An arginine juts from a helix of the antibiotic biosynthesis monooxygenase of Cupriavidus, at a site where charged side chains border a patch of aromatic and aliphatic ones. The binder modelled against this site is a nanobody.

Target sequence: MLAVVAQIKVKPGAEAEFEKVAAELVAASRQEKGCLEYTLWRTAETGLYAFTEKYRDADAVDAHRKSEHFRSIGKAMGAFMDGPPNVLRLSAI

Starting nanobody: QVQLVESGGGSVQPGESLRLSCQASGRISSLNEMAWYRQAPGKQRELVARIASDGSTEYGDSAWGRFTISRDNTRNTVYLQMTSLNVEDTAVYYCNGEKYIGGNYFNFDEYWGRGTQVTVSS

In silico complex, binder last:
């Protein structure tokens, strides 16, 4: 079982638009066979968000990155982001 | 356009080590993600290892604890160090790279090498 924690900084003023598009990505990602959890979190810092994700295995993580919704919805979401995410890739112990 | 060329494949005995190299035609520092995949006969292509530009890594279940991915910007190369090889590691190994478009993590060009054969047999 693998997990991902991605911290995302959003461009000032784009928070509402980011959240709307990100909710679509969450909904689509939860339909993936190998996706066990996919949740968007606000942090205490305005404009700083986190995704927490869990996958059955590494093939499921790769399938998520290669999916149509990752690339299409993610592309739209990325326009509201202030730089790339900070990504932690985690293995269960 | 980035072109990726793998080398270092070959035939080895079980328990031996092998180091694969992937040479890029452009600077690998311009690629945001680099990876090794493999495809064994009759199986689907699977992720072996991935390395981001910040050095963070991800390993597939088959590689965990035995293989190490690294990148060397000076030599313009990504490596896969394989140890404790067994017959199930026999496959064509492919180098993969992703370059973000406009700095967008979700919007990227993808590049594949032609692959290098690794054969593990007694």
């Amino acid at each position: 079982m693998l997990a991902v924690v991605a911290q995302i900084k959003v461009k000032p003023g784009a928070e509402a638009e980011f959240e709307k598009v990100a909710a679509e990505l969450v909904a689509a990602s939860r339909q993936e066979k190998g996706c066990l959890e996919y949740t968007l979190w606000r942090t205490a810092e305005t404009g700083l968000y986190a995704f927490t994700e869990k996958y059955r295995d590494a093939d499921a993580v790769d399938a998520h990155r290669k999916s149509e919704h990752f690339r299409s919805i993610g592309k739209a979401m990325g326009a509201f982001m202030d730089g790339p995410p900070n990504v932690l890739r985690l293995s269960a112990i | 356009q980035v072109q990726l060329v793998e080398s270092g494949g070959g035939s080895v005995q079980p328990g031996e080590s092998l180091r694969l190299s992937c040479q890029a035609s452009g600077r690998i520092s311009s690629l945001n993600e680099m990876a090794w995949y493999r495809q064994a006969p009759g199986k689907q292509r699977e992720l072996v290892a991935r390395i981001a530009s910040d050095g963070s890594t991800e390993y597939g279940d088959s590689a965990w604890g035995r293989f190490t991915i690294s990148r060397d910007n000076t030599r313009n190369t990504v490596y896969l160090q394989m140890t404790s090889l067994n017959v199930e590691d026999t496959a064509v190994y492919y180098c993969n790279g992703e370059k973000y478009i406009g700095g967008n993590y979700f919007n990227f060009d993808e590049y594949w090498g032609r692959g290098t054969q690794v054969t593990v047999s007694s």

Every structure here, and every gain, loss or tie, is estimated by computation rather than measured. Residues are numbered sequentially along each chain, not by an antibody scheme.

That arginine, target R65, starts out paired with nanobody E98 and hydrogen-bonded to nanobody Y105, both in the CDR3 loop. Each design below alters the baseline, meaning the best design up to that point.

Y59I, in CDR2, leaves predicted affinity about level. The tyrosine only grazes target A58 and the isoleucine makes no lasting contact, so little is lost or gained. The starting nanobody remains the baseline.

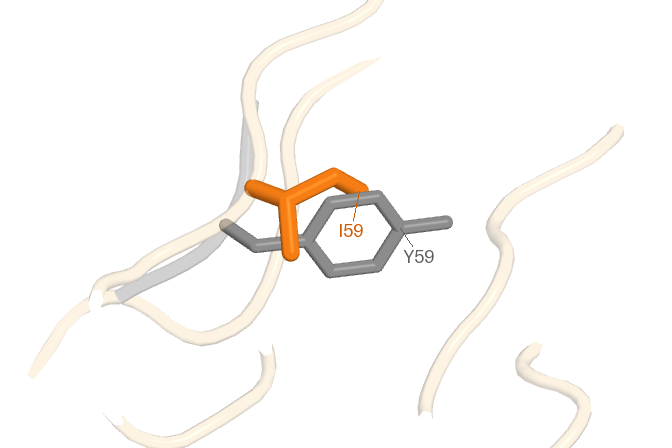
Y59I, with the old side chain gray and the new one orange; target residues, blue in these close-ups, are too distant to appear here. Only one of the repeated predictions is pictured each time, with dashes for its possible hydrogen bonds; the text counts only contacts that most of the models share.

E33Q, in CDR1, ranks lower and is dropped. The glutamate forms a salt bridge with target R89. Glutamine has nearly the same shape but no charge, and the variant cannot be placed reliably on the target, which suggests that the charge matters.

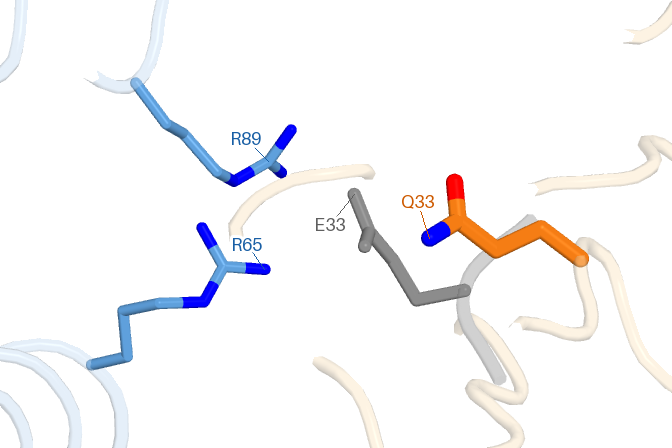
E33Q with target R65 and R89.

With T57I, in CDR2, the ranking hardly moves and the baseline stands. Threonine merely brushes target R89, and isoleucine finds no steady partner.

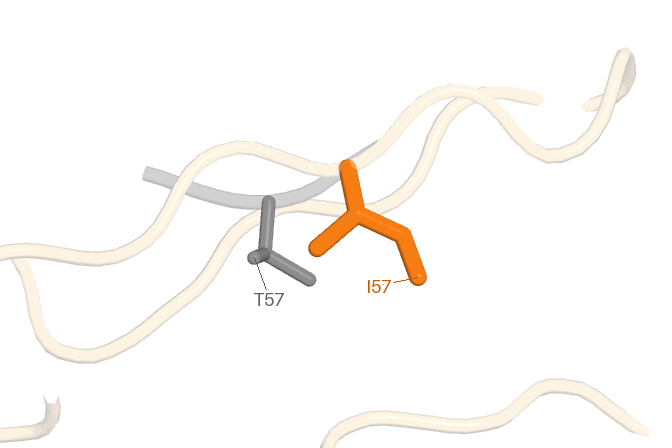
T57I, with no target residue near enough to draw.

F106N, in CDR3, also ranks about even. The phenylalanine lies against target F70, G74, M77 and M81, and the smaller, polar asparagine keeps all but M81. Elsewhere, CDR2 loses its bonds to target R89, while nanobody Y105 and F108 add contacts with target R65. These shifts may offset one another. The change is not kept.

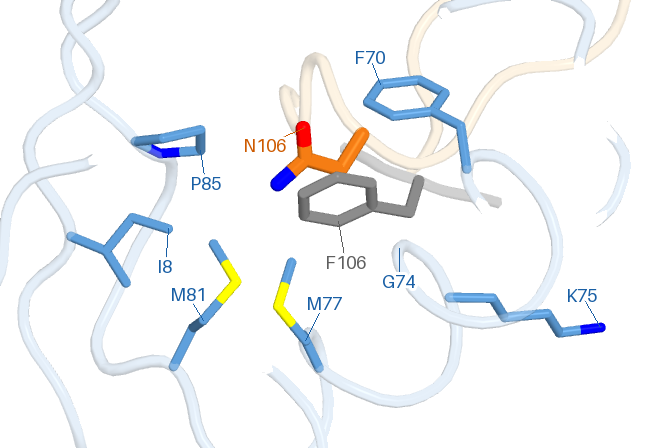
F106N among target I8, F70, G74, M77, M81 and P85.

Predicted affinity increases with L31I, in CDR1, and this design becomes the baseline. Neither isomer holds a contact with the target, so the effect is presumably indirect, perhaps through the way a β-branched side chain settles the loop. Nanobody L47 now rests on target A58, Y100 hydrogen-bonds to target R89, and the Y105 backbone bonds to target R65. Meanwhile, nanobody S56 and E58 release target R89, and N104 releases the backbone of target K75. Much of this also occurs with the neutral F106N, so the contacts do not fully explain the gain.

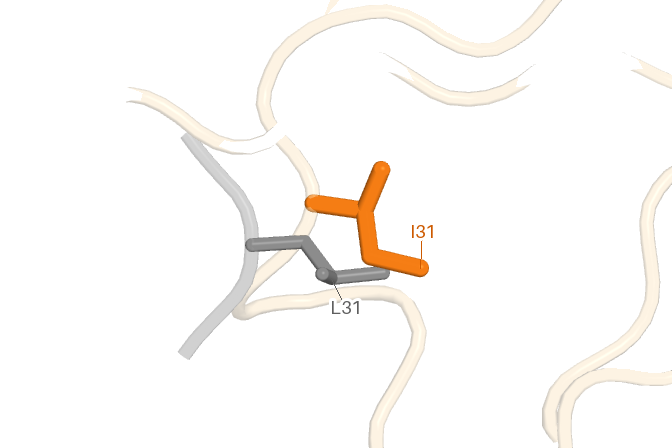
L31I, with no target residue within drawing range.

E110W, in CDR3, ranks far lower and is discarded. The glutamate pairs with target K66, whereas the tryptophan variant has no dependable modelled position. Trading an acid for a bulky neutral ring probably suits this basic stretch poorly, though charge and size cannot be separated here.

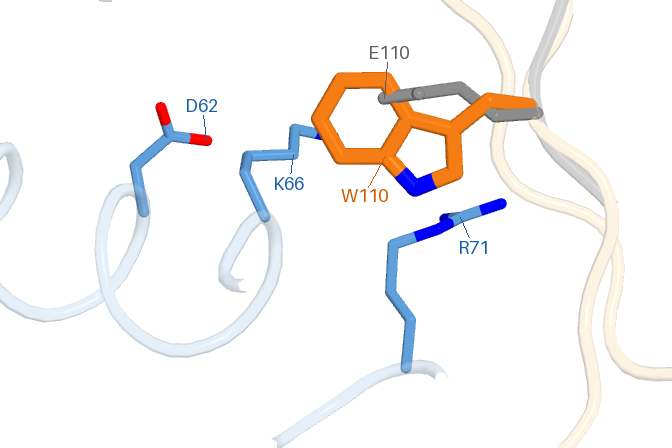
E110W laid onto the earlier design's pose, with target D62, K66 and R71.

N107S, also in CDR3, sharply decreases predicted affinity. The asparagine leans on target K75, and with the shorter serine the arrangement of the complex becomes uncertain. That modest contact does not account for so large a loss.

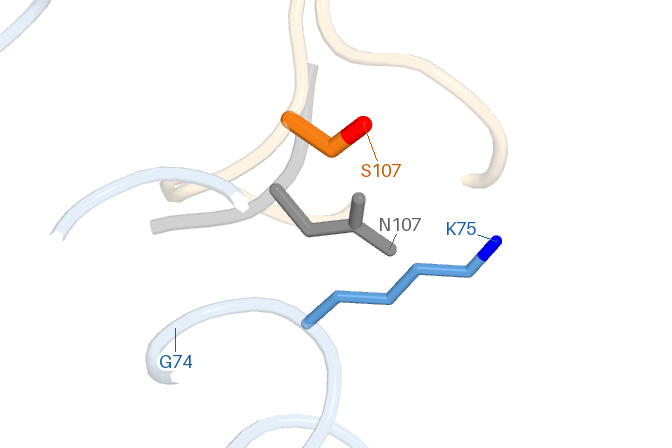
N107S beside target G74 and K75.

N107I, made on the same baseline, ranks far lower as well. Isoleucine still lies against target K75, but the nanobody shifts. Its Y37 stops packing against target D62, and its R50 gives up a salt bridge with that aspartate and presses against the like-charged target R89. The cost plausibly arises from this displacement.

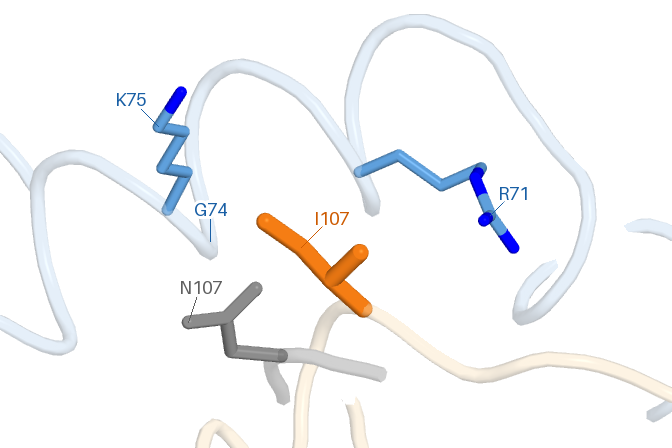
N107I with target R71, G74 and K75.

For N107L, predicted affinity again decreases steeply. Leucine is close to asparagine in shape but lacks its amide. No trustworthy arrangement emerges, so the fate of the contact with target K75 is unknown.

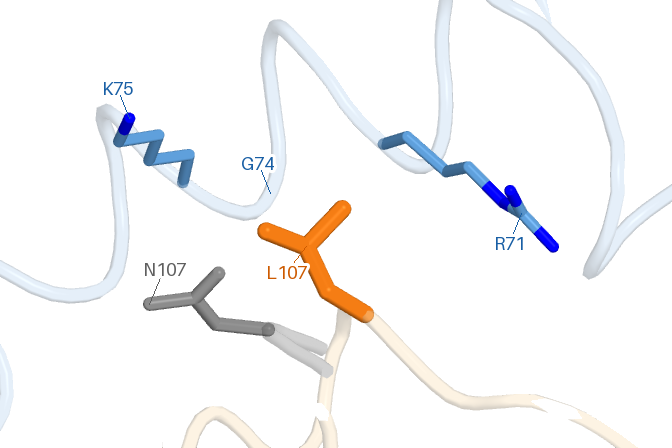
N107L near target R71, G74 and K75.

N107D ranks lower, though less severely. Aspartate keeps the packing against target K75 and adds a salt bridge to it, but the contacts that nanobody L47, Y100 and Y105 gained with L31I disappear. An ion pair must pay for the water it displaces, and this one apparently does not cover the losses. The baseline keeps its asparagine.

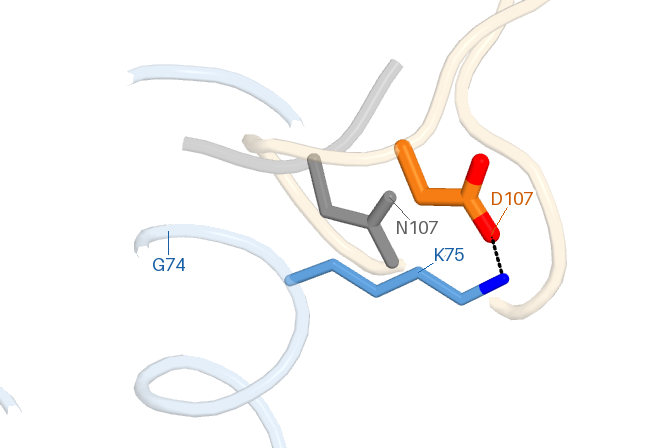
N107D alongside target G74 and K75.

F106Y greatly increases predicted affinity. In the current baseline, the phenylalanine sits among target A6, I8, F51, F70, G74, M77 and P85. Tyrosine preserves most of that packing, reaches target M81, and hydrogen-bonds to target E53, a strand residue within this otherwise largely nonpolar pocket. The likely advantage is that one side chain serves both chemistries: the ring covers the hydrophobic walls while the hydroxyl gives the carboxylate a partner. The change joins L31I in the baseline.

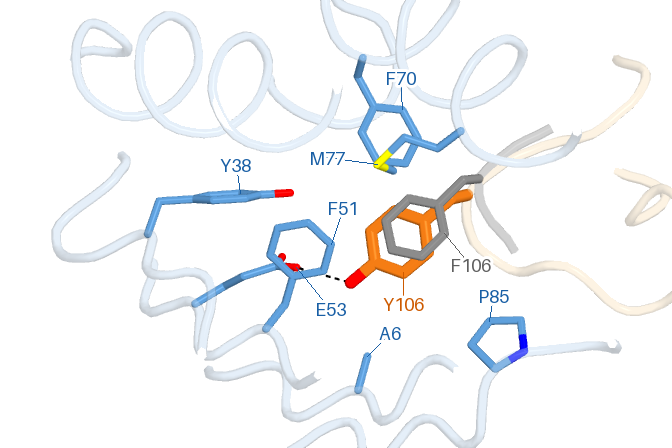
F106Y among target A6, Y38, F51, E53, F70, M77 and P85.

F108Y, further along CDR3, ranks higher and is also carried forward. Both rings lie against target R65, F70 and R71. The phenylalanine's backbone hydrogen bond to target R71 gives way to a bond from the tyrosine to the backbone of target R65, and nanobody N96 gains one to target K66. The hydroxyl seems to anchor a ring that already fits.

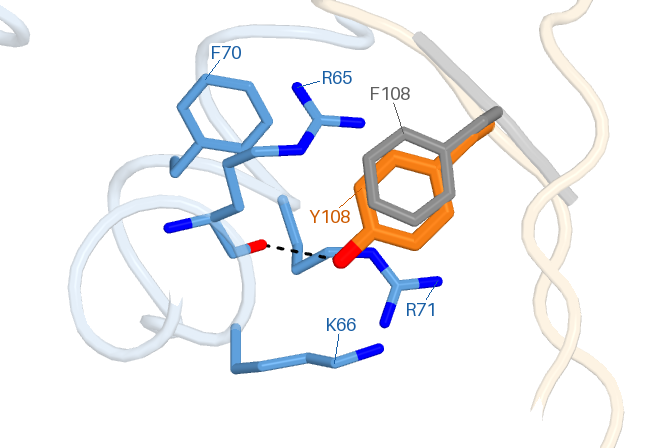
F108Y with target R65, K66, F70 and R71.

Y105P brings a large decrease in predicted affinity and is set aside. The tyrosine spreads across target V4, R65, V87 and R89. Proline retains the backbone bond to target R65 but packs only against target P85. Next door, nanobody Y106 loses touch with target F51 and E53. Proline thus removes a broad surface and, probably by constraining the backbone, repositions its neighbour.

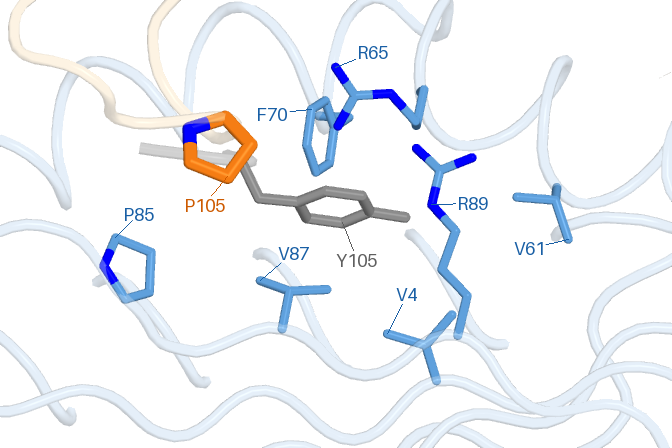
Y105P with target V4, R65, P85, V87 and R89.

The design carrying Y100D, in CDR3, ranks far lower and is not kept. By this stage the tyrosine only skims target R65 and R89. Aspartate forms a salt bridge with target R65, but nanobody E98 ends up near the like-charged target D62, and nanobody E58 loses the salt bridge to target R89 that the baseline had regained. The extra acid may unsettle the existing network of charges.

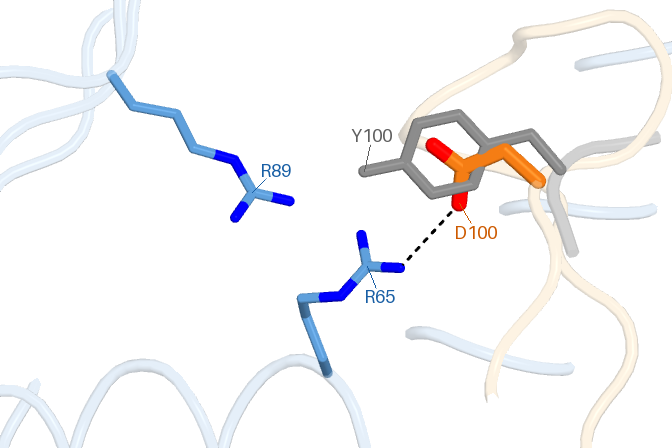
Y100D with target R65 and R89.

N107A leaves predicted affinity essentially unchanged, and the baseline stays. Alanine rests on target K75 as asparagine does, and nanobody I101 joins it there. The amide is therefore dispensable, at least in this baseline, which has gained F106Y and F108Y since the other changes at position 107. No simple rule of size or polarity explains them all.

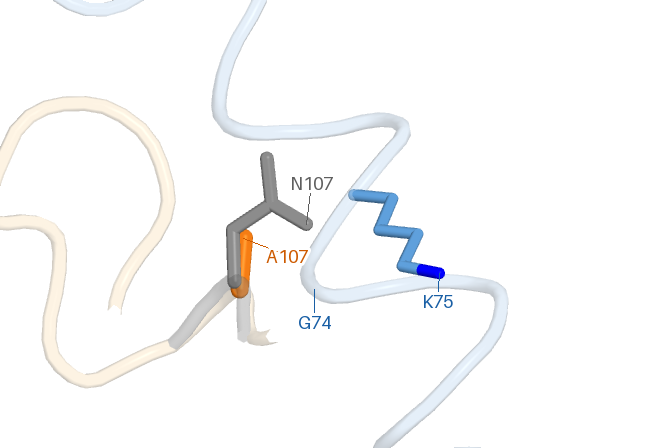
N107A next to target G74 and K75.

G102V, in CDR3, ranks about level and is not adopted. Glycine and valine alike make only glancing contact with target P84, so the added bulk appears to find little to cover.

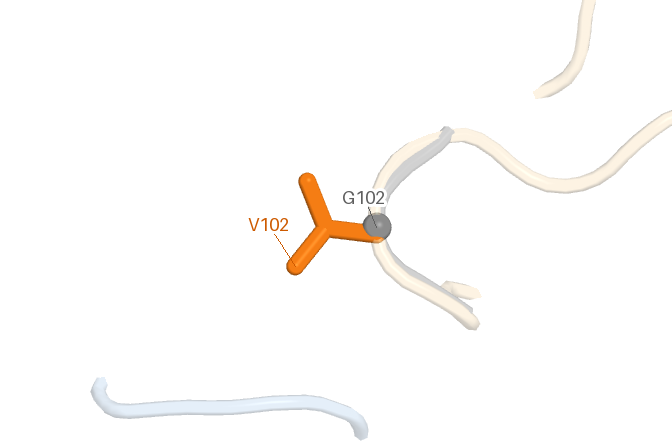
G102V, with no target residue close enough to show.

With Y100L, predicted affinity decreases. Leucine still brushes target R65 but no longer target R89. Such faint contacts explain little, although the losses with both leucine and aspartate suggest that the tyrosine helps to support the loop.

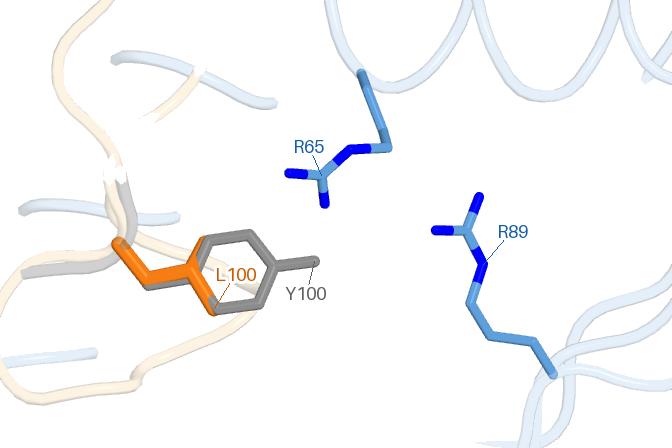
Y100L near target R65 and R89.

The best design overall combines L31I, F106Y and F108Y. It ranks far higher than the starting nanobody, and its interface is predicted with confidence.

Final nanobody: QVQLVESGGGSVQPGESLRLSCQASGRISSINEMAWYRQAPGKQRELVARIASDGSTEYGDSAWGRFTISRDNTRNTVYLQMTSLNVEDTAVYYCNGEKYIGGNYYNYDEYWGRGTQVTVSS

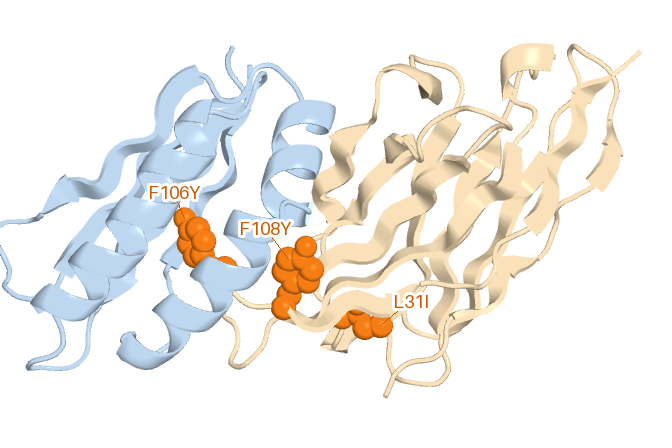
The final complex, with the target pale blue, the nanobody pale orange, and the side chains changed by L31I, F106Y and F108Y as orange spheres.

The predictions favor a binder that meets this target with an aromatic CDR3 bordered by well-placed acids. Nanobody Y105 covers target V4, R65, V87 and R89. Tyrosine at 106 fills the hydrophobic pocket and bonds to target E53, while tyrosine at 108 lies against target F70 and R71 and bonds to the backbone of target R65. Around them, nanobody E33 and E58 pair with target R89, E98 with target R65 and K66, and E110 with target K66 and R71. Nanobody Y37 and R50 hold target D62. Where direct contact is slight or absent, isoleucine is preferred at nanobody position 31 and tyrosine at 100.

The predictions disfavor removing the acids at 33 and 110, placing proline at 105, or putting aspartate or leucine at 100. Position 107 accepts asparagine or alanine, while serine, isoleucine, leucine and aspartate all rank lower. Although the site is rich in basic residues, a further salt bridge is no assurance of a gain: the added aspartates each find a partner, yet predicted affinity decreases.